Biochemist: What surface does this nanobody cover on its target, a putative alcohol dehydrogenase from Bacteroides?

The target sequence, possibly one domain of the protein, is: MDTILLARFQSDYRANLLCSVLKNEGIESFKRNENSATVLAGLPGFEIEVYVFDKDYERAKEIYAEGFPDAAQ

The starting nanobody is: QVQLVESGGGLVQAGGSLRLSCAASGRTSSIKNMGWFRQAPGKEREFVAAIKWSSGRTYYADSVKGRFTISRDNAKNTVYLQMNSLKPEDTAVYYCAASERSALGFLDDAYDYWGQGTQVTVSS

Computed backbone of the complex, before any changes:
């Protein structure tokens, strides 16, 4: 079963919040902590990635855009 | 401006229920979204529930799934939080928040107006 990157966060709180709402909507999600070259280039500490299954991506994307409108642009 | 006044907090036994109310006054026609946040001692304020005013669409944190219900009364410009099956970990100051923005937002910085908060204490 394939997963797709849904969102990136600089804070565990925000990643957990998105995952919490997704779970309440019946969508499984997976977190990955990423120490990237971007972090070393002076961006904030960690990059936390949130993944969902392909089948849930379109609905998860709508929830992400509603809850974090500044991040989704 | 919009003013928000919470009521309905108090002390309740674990397993009990409370209904919080948040009455909006002032320029209430500008409100697009309303929500509830809570802050336990020593913790950051966290999202509980929100409702988009135009559509009635609701969102909940997983920690309150199936136990809390946000609802609205447009005629009274009031939002409610029905809290059932309360647990000691629900103990917090509960804040009502309102936003004039079209997108709802799960973060407290998405909300323009805040009530003073109402204490909910759930004893075990």

Structural biologist: A mostly helical patch, with hydrophobic Leu17, Val21, Ile63 and Phe68 alongside charged Arg14, Lys23 and Glu66. The binder meets it with its CDR3 loop, CDR2 and part of its framework. All the structures and binding changes here are computed, not measured in a lab. Each design is compared with the reference, the best binder up to that point.

Biochemist: Would Ser102→Thr + Gly105→Tyr hurt how the binder sticks?

Structural biologist: Yes, it's predicted to hurt. In CDR3, Ser102 only grazes target Glu66, while Gly105 hydrogen-bonds to it, backbone to backbone. Tyrosine may disturb that close approach, but the variant can't be placed reliably, and neither swap is tested alone.

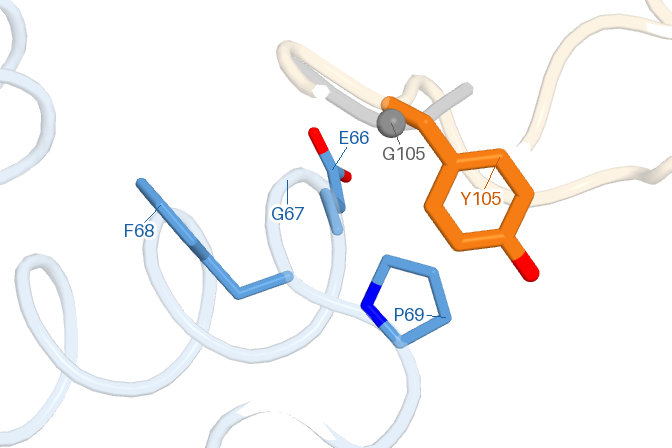
Gly105→Tyr beside target Glu66 through Pro69, with the old side chain gray, the new one orange and target residues blue. These views use one predicted model apiece and draw its polar contacts as dashes; the text counts only contacts that most of the models share.

Biochemist: Does Gly105→Asn + Phe106→Leu + Asp109→Ser bind less or more avidly than the reference?

Structural biologist: Far less avidly, by prediction. Binder Phe106 normally lies against target Leu17, Val21, Ile63, Gly67 and Phe68, while Asp109 brushes target Arg14. Leucine might underfill that hydrophobic site, though three swaps and an uncertain pose leave the cause open.

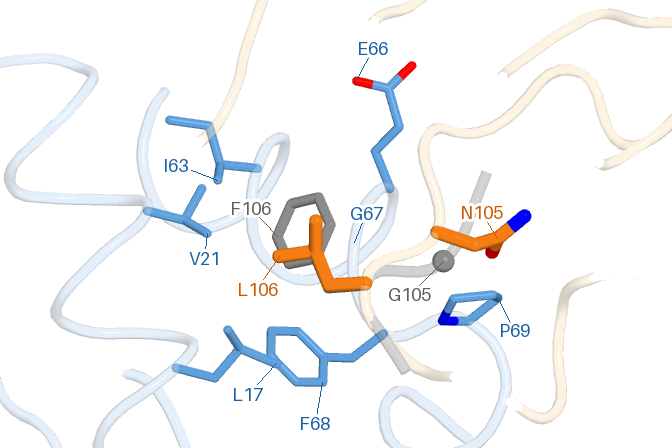
Phe106→Leu + Gly105→Asn with target Leu17, Val21, Ile63 and Glu66.

Biochemist: Explain what Gly105→Tyr + Phe106→Leu does to binding.

Structural biologist: It greatly impairs predicted binding, leaving no dependable pose. The drop exceeds that of the other Tyr105 design, which hints that the binder's Phe106 ring matters, although those designs also differ at position 102.

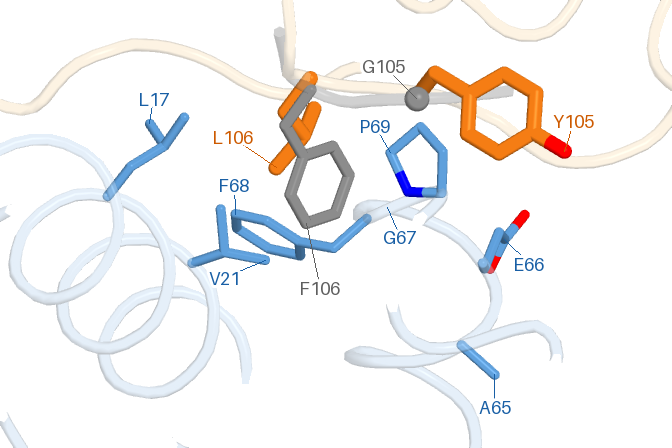
Phe106→Leu + Gly105→Tyr with target Leu17, Val21, Glu66 and Phe68.

Biochemist: Is Leu104→Pro + Phe106→Pro likely to make the binder stickier?

Structural biologist: No, it's expected to be much less sticky. The original residues pack against target Glu66 and Gly67, respectively, and bond to them through their backbones. Proline lacks an amide hydrogen and restricts the backbone, so two could distort this stretch, but there's no trustworthy pose to check.

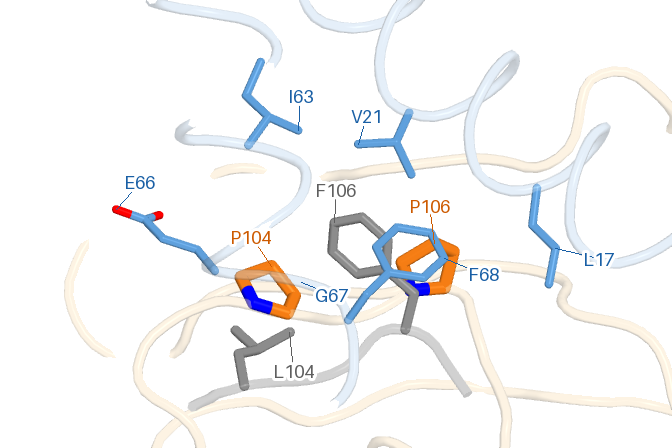
Phe106→Pro + Leu104→Pro with target Leu17, Glu66, Gly67 and Phe68.

Biochemist: Is binding diminished with Gly105→Asn alone?

Structural biologist: Yes, sharply, in the prediction. Glycine's backbone bond to target Glu66 gives way to an unresolved interface. Perhaps the loop, with its present sequence, has trouble accommodating a side chain there.

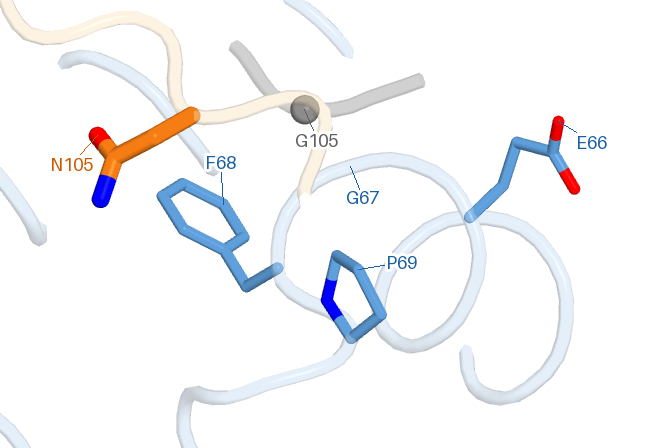
Gly105→Asn beside target Glu66, Gly67, Phe68 and Pro69.

Biochemist: Would Ala103→His hurt the binder's hold?

Structural biologist: No, no real effect is predicted. Both side chains rest on target Pro69, so the ring apparently fits without finding another partner. The starting design remains the reference.

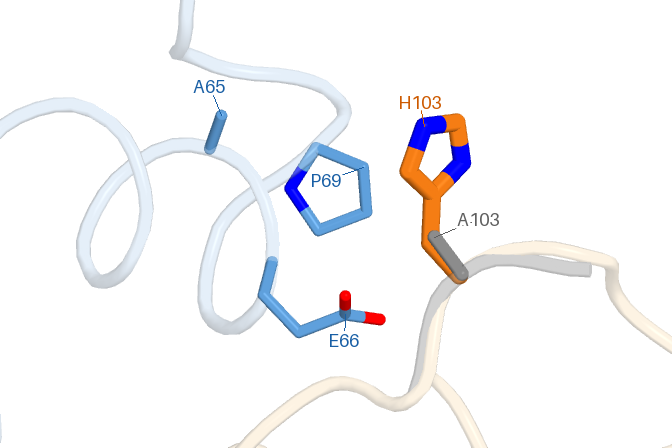
Ala103→His near target Ala65, Glu66 and Pro69.

Biochemist: Does Leu104→Lys + Phe106→Thr + Leu107→Phe bind less or more avidly?

Structural biologist: Much less avidly, as modelled, with no settled pose. Leu107 ordinarily touches target Tyr13, Arg14 and Phe68. This design enlarges it, adds charge at 104 and replaces the central ring with a small polar group. Any of these could contribute.

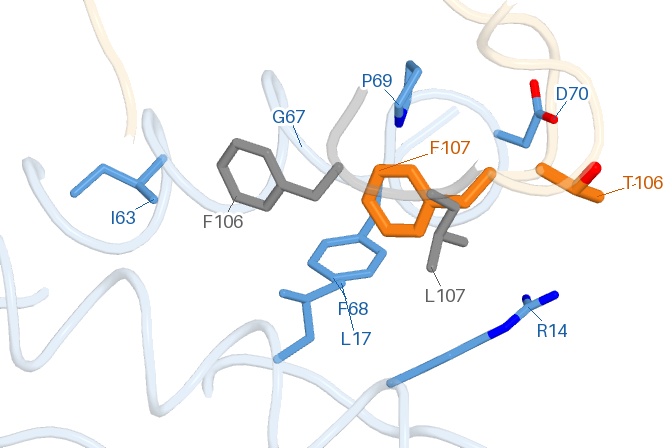
Leu107→Phe + Phe106→Thr, laid onto the reference pose, with target Arg14, Leu17, Ile63 and Phe68.

Biochemist: What does Tyr59→Asn + Leu107→Gln do to binding?

Structural biologist: It's predicted to impair it severely. Tyr59, in CDR2, leans on target Ile63 and Glu66. Putting polar amides there and at 107 plausibly weakens two areas of packing, though the new contacts can't be determined.

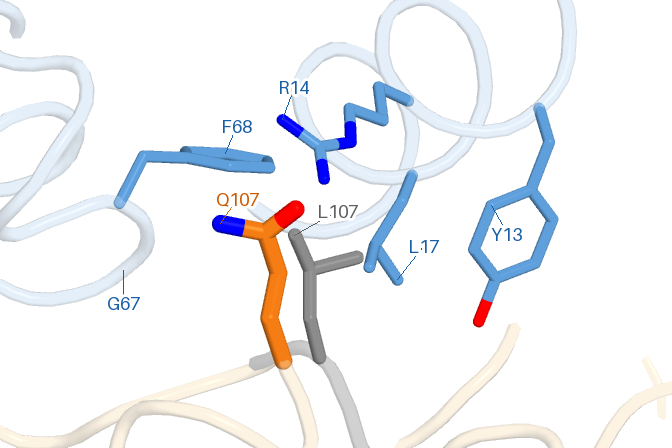
Leu107→Gln among target Tyr13, Arg14, Leu17 and Phe68.

Biochemist: Is Leu107→Pro likely to make it stickier?

Structural biologist: Yes, it's predicted to be stickier, and it becomes the reference. Proline keeps target Arg14 and Phe68 as partners and trades Tyr13 for Leu17. Binder Asp109 gains a salt bridge to target Arg14, while binder Tyr60 loses its backbone bond to target Asn24. The compact ring may brace CDR3 while remaining hydrophobic.

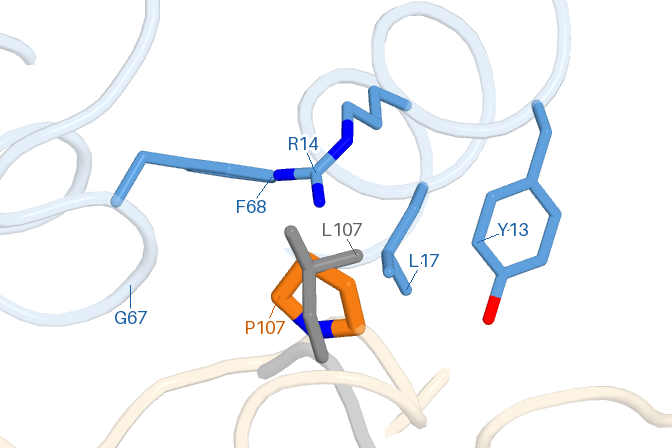
Leu107→Pro among target Tyr13, Arg14, Leu17 and Phe68.

Biochemist: Is binding diminished with Arg57→Ile + Pro107→Thr?

Structural biologist: Yes, computed binding falls. Isoleucine gives up a CDR2 salt bridge to target Glu25, although it also removes a like-charge encounter with target Arg59. Threonine loses target Leu17, and binder Phe47 leaves target Val21. Those losses seem to outweigh the gains, which include the binder's restored Tyr60 bond.

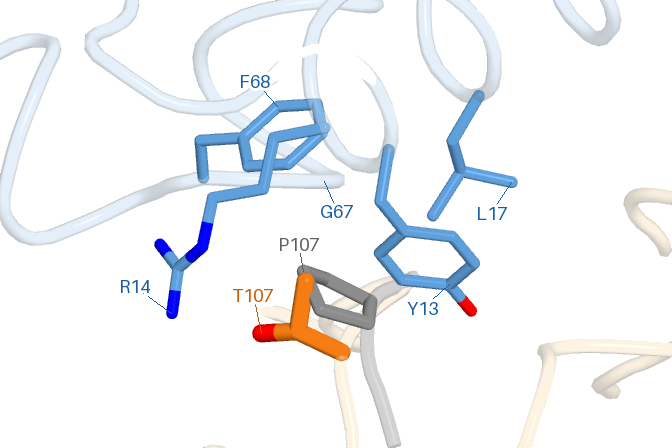
Pro107→Thr with target Arg14, Leu17 and Phe68.

Biochemist: Would Gly105→Trp + Pro107→Phe hurt?

Structural biologist: Yes, it's expected to hurt badly. Two compact residues, one bonded to target Glu66 and one tucked against target Arg14, Leu17 and Phe68, become bulky aromatics. Crowding is plausible, but no reliable pose confirms it.

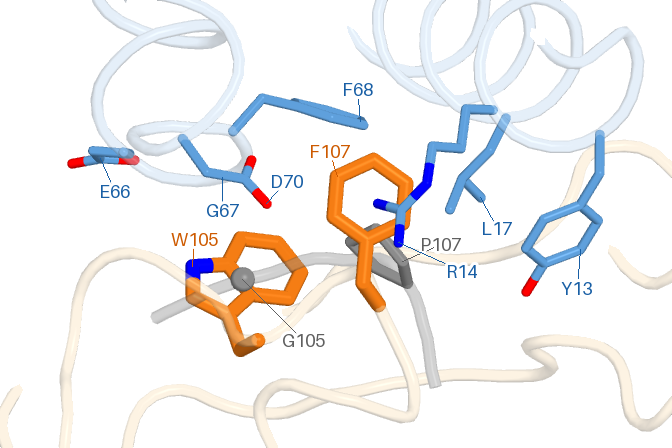
Pro107→Phe + Gly105→Trp with target Arg14, Leu17, Glu66 and Phe68.

Biochemist: Is Lys52→Arg + Ala103→Pro + Pro107→Leu a less or more avid binder?

Structural biologist: Less avid, the prediction says. Arg52 preserves lysine's salt bridge to target Glu66, and Pro103 still meets target Pro69. Leu107, however, misses target Leu17, and the binder loses its Asp109 bridge and Phe47's contact with target Val21, despite gaining bonds to target Asn24. That suggests Pro107 matters, without isolating it.

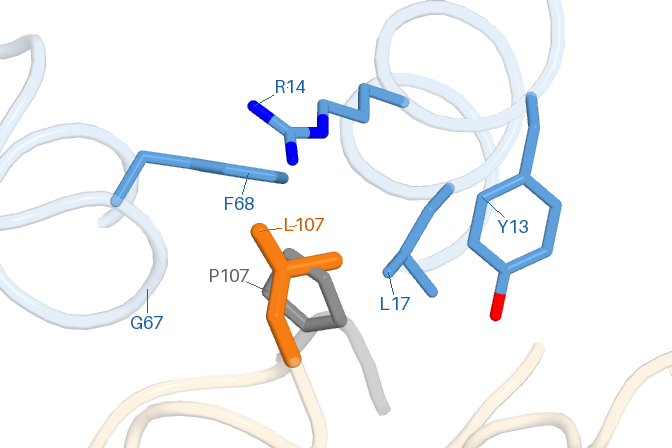
Pro107→Leu with target Arg14, Leu17 and Phe68.

Biochemist: Explain what Ala103→His + Leu104→Val does.

Structural biologist: It enhances predicted binding, and both swaps join Pro107 in the reference. His103 reaches target Glu66 as well as Pro69. Leu104 only skims Glu66 in the Pro107 design, whereas Val104 packs against it and makes a backbone hydrogen bond. Branched valine may favor a suitable backbone shape, but histidine's neutral result comes from a different background, so the credit belongs to the pair.

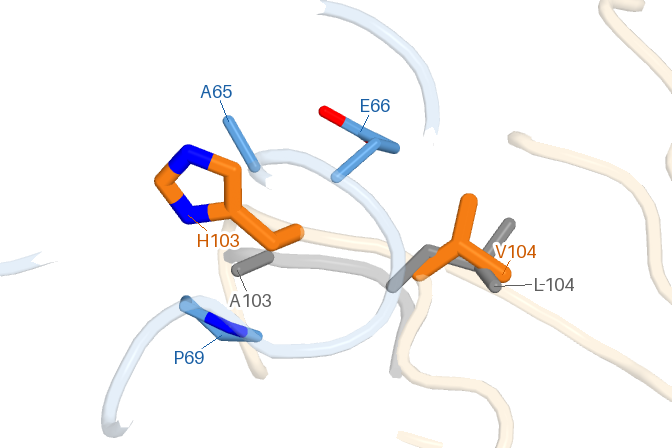
Ala103→His + Leu104→Val beside target Ala65, Glu66 and Pro69.

Biochemist: Should Lys52→Thr make it stickier?

Structural biologist: No, it's modelled as far less sticky. Short, uncharged threonine hardly reaches target Glu66, so this CDR2 salt bridge disappears. Binder Gly105 also loses its backbone bond to that glutamate, suggesting that the bridge helps keep CDR3 seated.

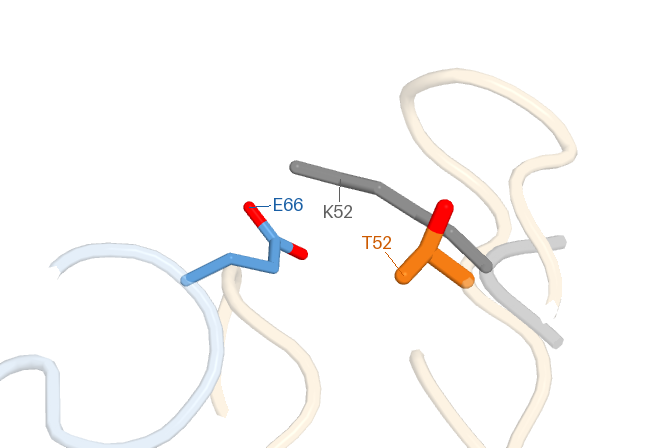
Lys52→Thr opposite target Glu66.

Biochemist: Is binding diminished with Tyr59→Asn by itself?

Structural biologist: Yes, it's predicted to weaken. In this reference, tyrosine lies against target Val21 and Glu66. Asparagine instead hydrogen-bonds to target Ser20, and the binder shifts, gaining contacts with target Tyr13 and Asn24 but losing others, including its Lys52 salt bridge. The ring probably helps set the binder's orientation.

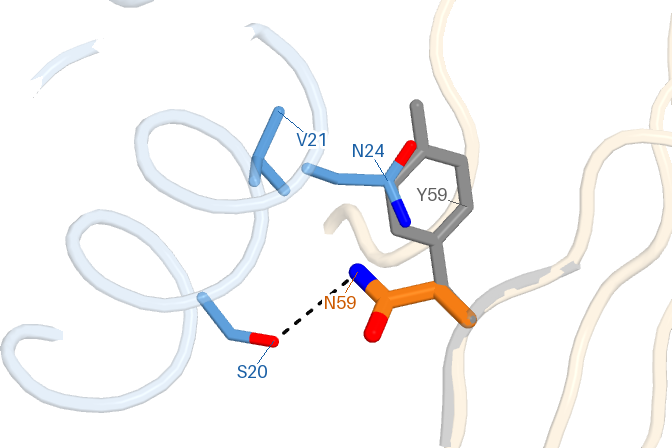
Tyr59→Asn, with the old binder laid onto the new pose, near target Ser20, Val21 and Asn24.

Biochemist: Would Tyr59→His + Asp108→Glu hurt binding?

Structural biologist: Yes, a large loss is predicted, with no credible pose. Histidine may be too small and polar to reproduce tyrosine's packing. Asp108 has only a glancing contact with target Tyr13, but its swap could still share the blame.

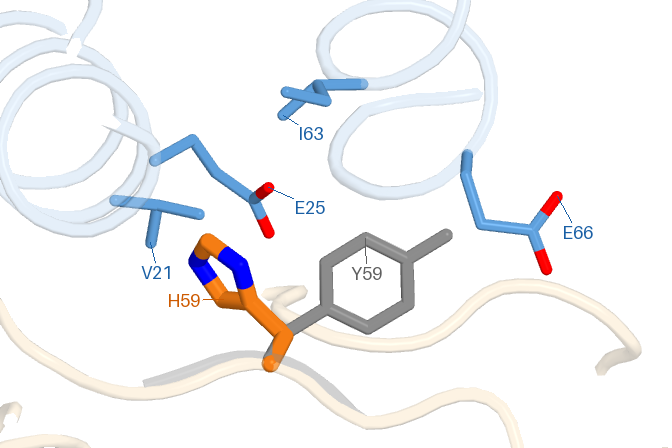
Tyr59→His, laid onto the reference pose, with target Val21, Glu25, Ile63 and Glu66.

Biochemist: Does Ser29→Phe + Ser99→Asn + Gly105→Asn bind less or more avidly?

Structural biologist: More avidly, by prediction, and all three enter the reference. Asn105 keeps the backbone bond to target Glu66 and adds packing against target Pro69, while binder Val104 gains a backbone-to-backbone bond with Glu66. Positions 29, in CDR1, and 99, in CDR3, make no consistent target contact before or after. Since Asn105 alone does so poorly in the starting design, its surroundings apparently matter. The contacts don't reveal whether its companion swaps or the earlier CDR3 changes make the difference.

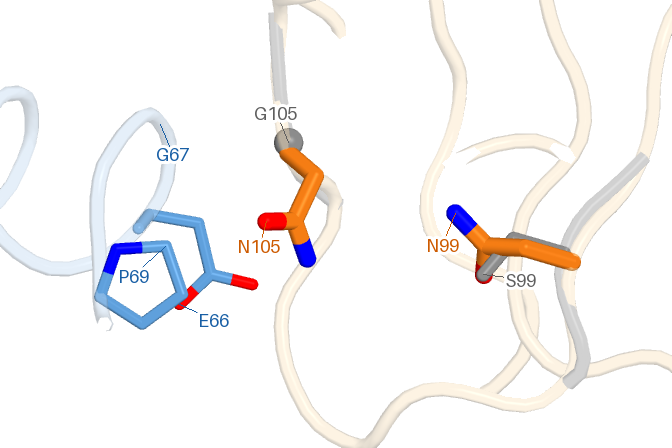
Gly105→Asn + Ser99→Asn with target Glu66, Gly67 and Pro69.

Biochemist: What does Tyr59→Ser + Phe106→His + Asp108→Glu do to binding?

Structural biologist: It strongly impairs modelled binding. Both aromatics that touch target Val21 become smaller and more polar, probably a poor match for that hydrophobic surface. With the pose undetermined, their effects can't be separated from that of Glu108.

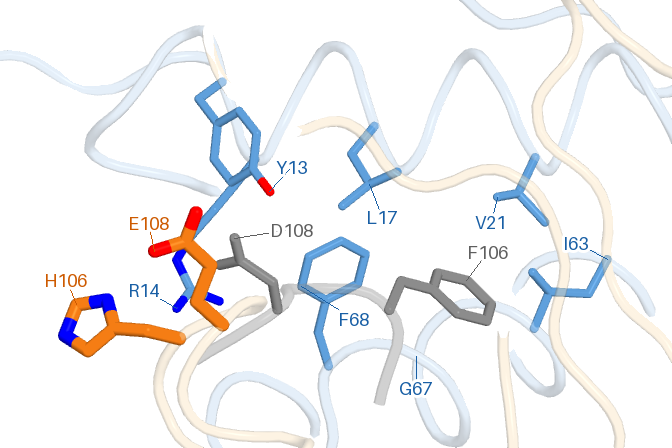
Phe106→His + Asp108→Glu, laid onto the reference pose, with target Tyr13, Leu17, Val21 and Phe68.

Biochemist: Which design comes out best overall?

Structural biologist: The one carrying Ser29→Phe + Ser99→Asn + Ala103→His + Leu104→Val + Gly105→Asn + Leu107→Pro. It's predicted to bind far better than the start, with a confidently modelled interface.

Its sequence is: QVQLVESGGGLVQAGGSLRLSCAASGRTFSIKNMGWFRQAPGKEREFVAAIKWSSGRTYYADSVKGRFTISRDNAKNTVYLQMNSLKPEDTAVYYCAANERSHVNFPDDAYDYWGQGTQVTVSS

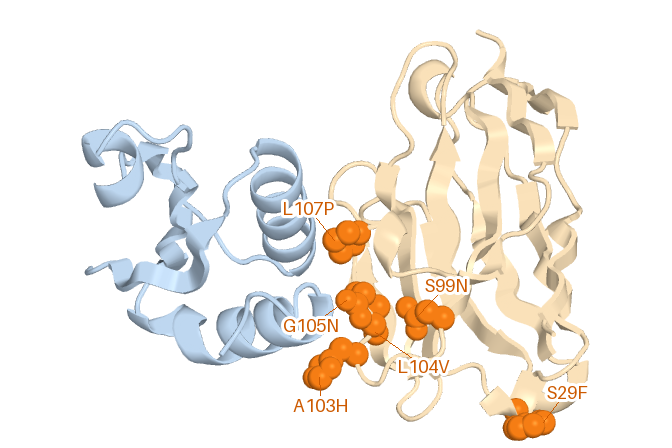
The whole final complex, with the target pale blue, the binder pale orange and side chains that differ from the start as orange spheres.

Biochemist: So what does this target want from a binder?

Structural biologist: The predictions favor a hydrophobic center, with binder Phe106 on target Leu17, Val21, Ile63 and Phe68, a compact proline at 107, and Tyr59 and framework Phe47 alongside. They also favor surrounding target Glu66 with a long positive side chain at binder position 52, packing from His103 and Val104, and backbone bonds from 104 and 105. Binder Arg57, Asp62 and Asp109 add salt bridges to target Glu25, Lys23 and Arg14, respectively.

They disfavor removing the charge at 52 or shrinking Tyr59. Designs that replace Phe106 or put large aromatics at 105 or 107 also fare poorly, though always alongside other swaps. Asparagine at 105 is favored only in company, so it should be judged together with the rest of the binder.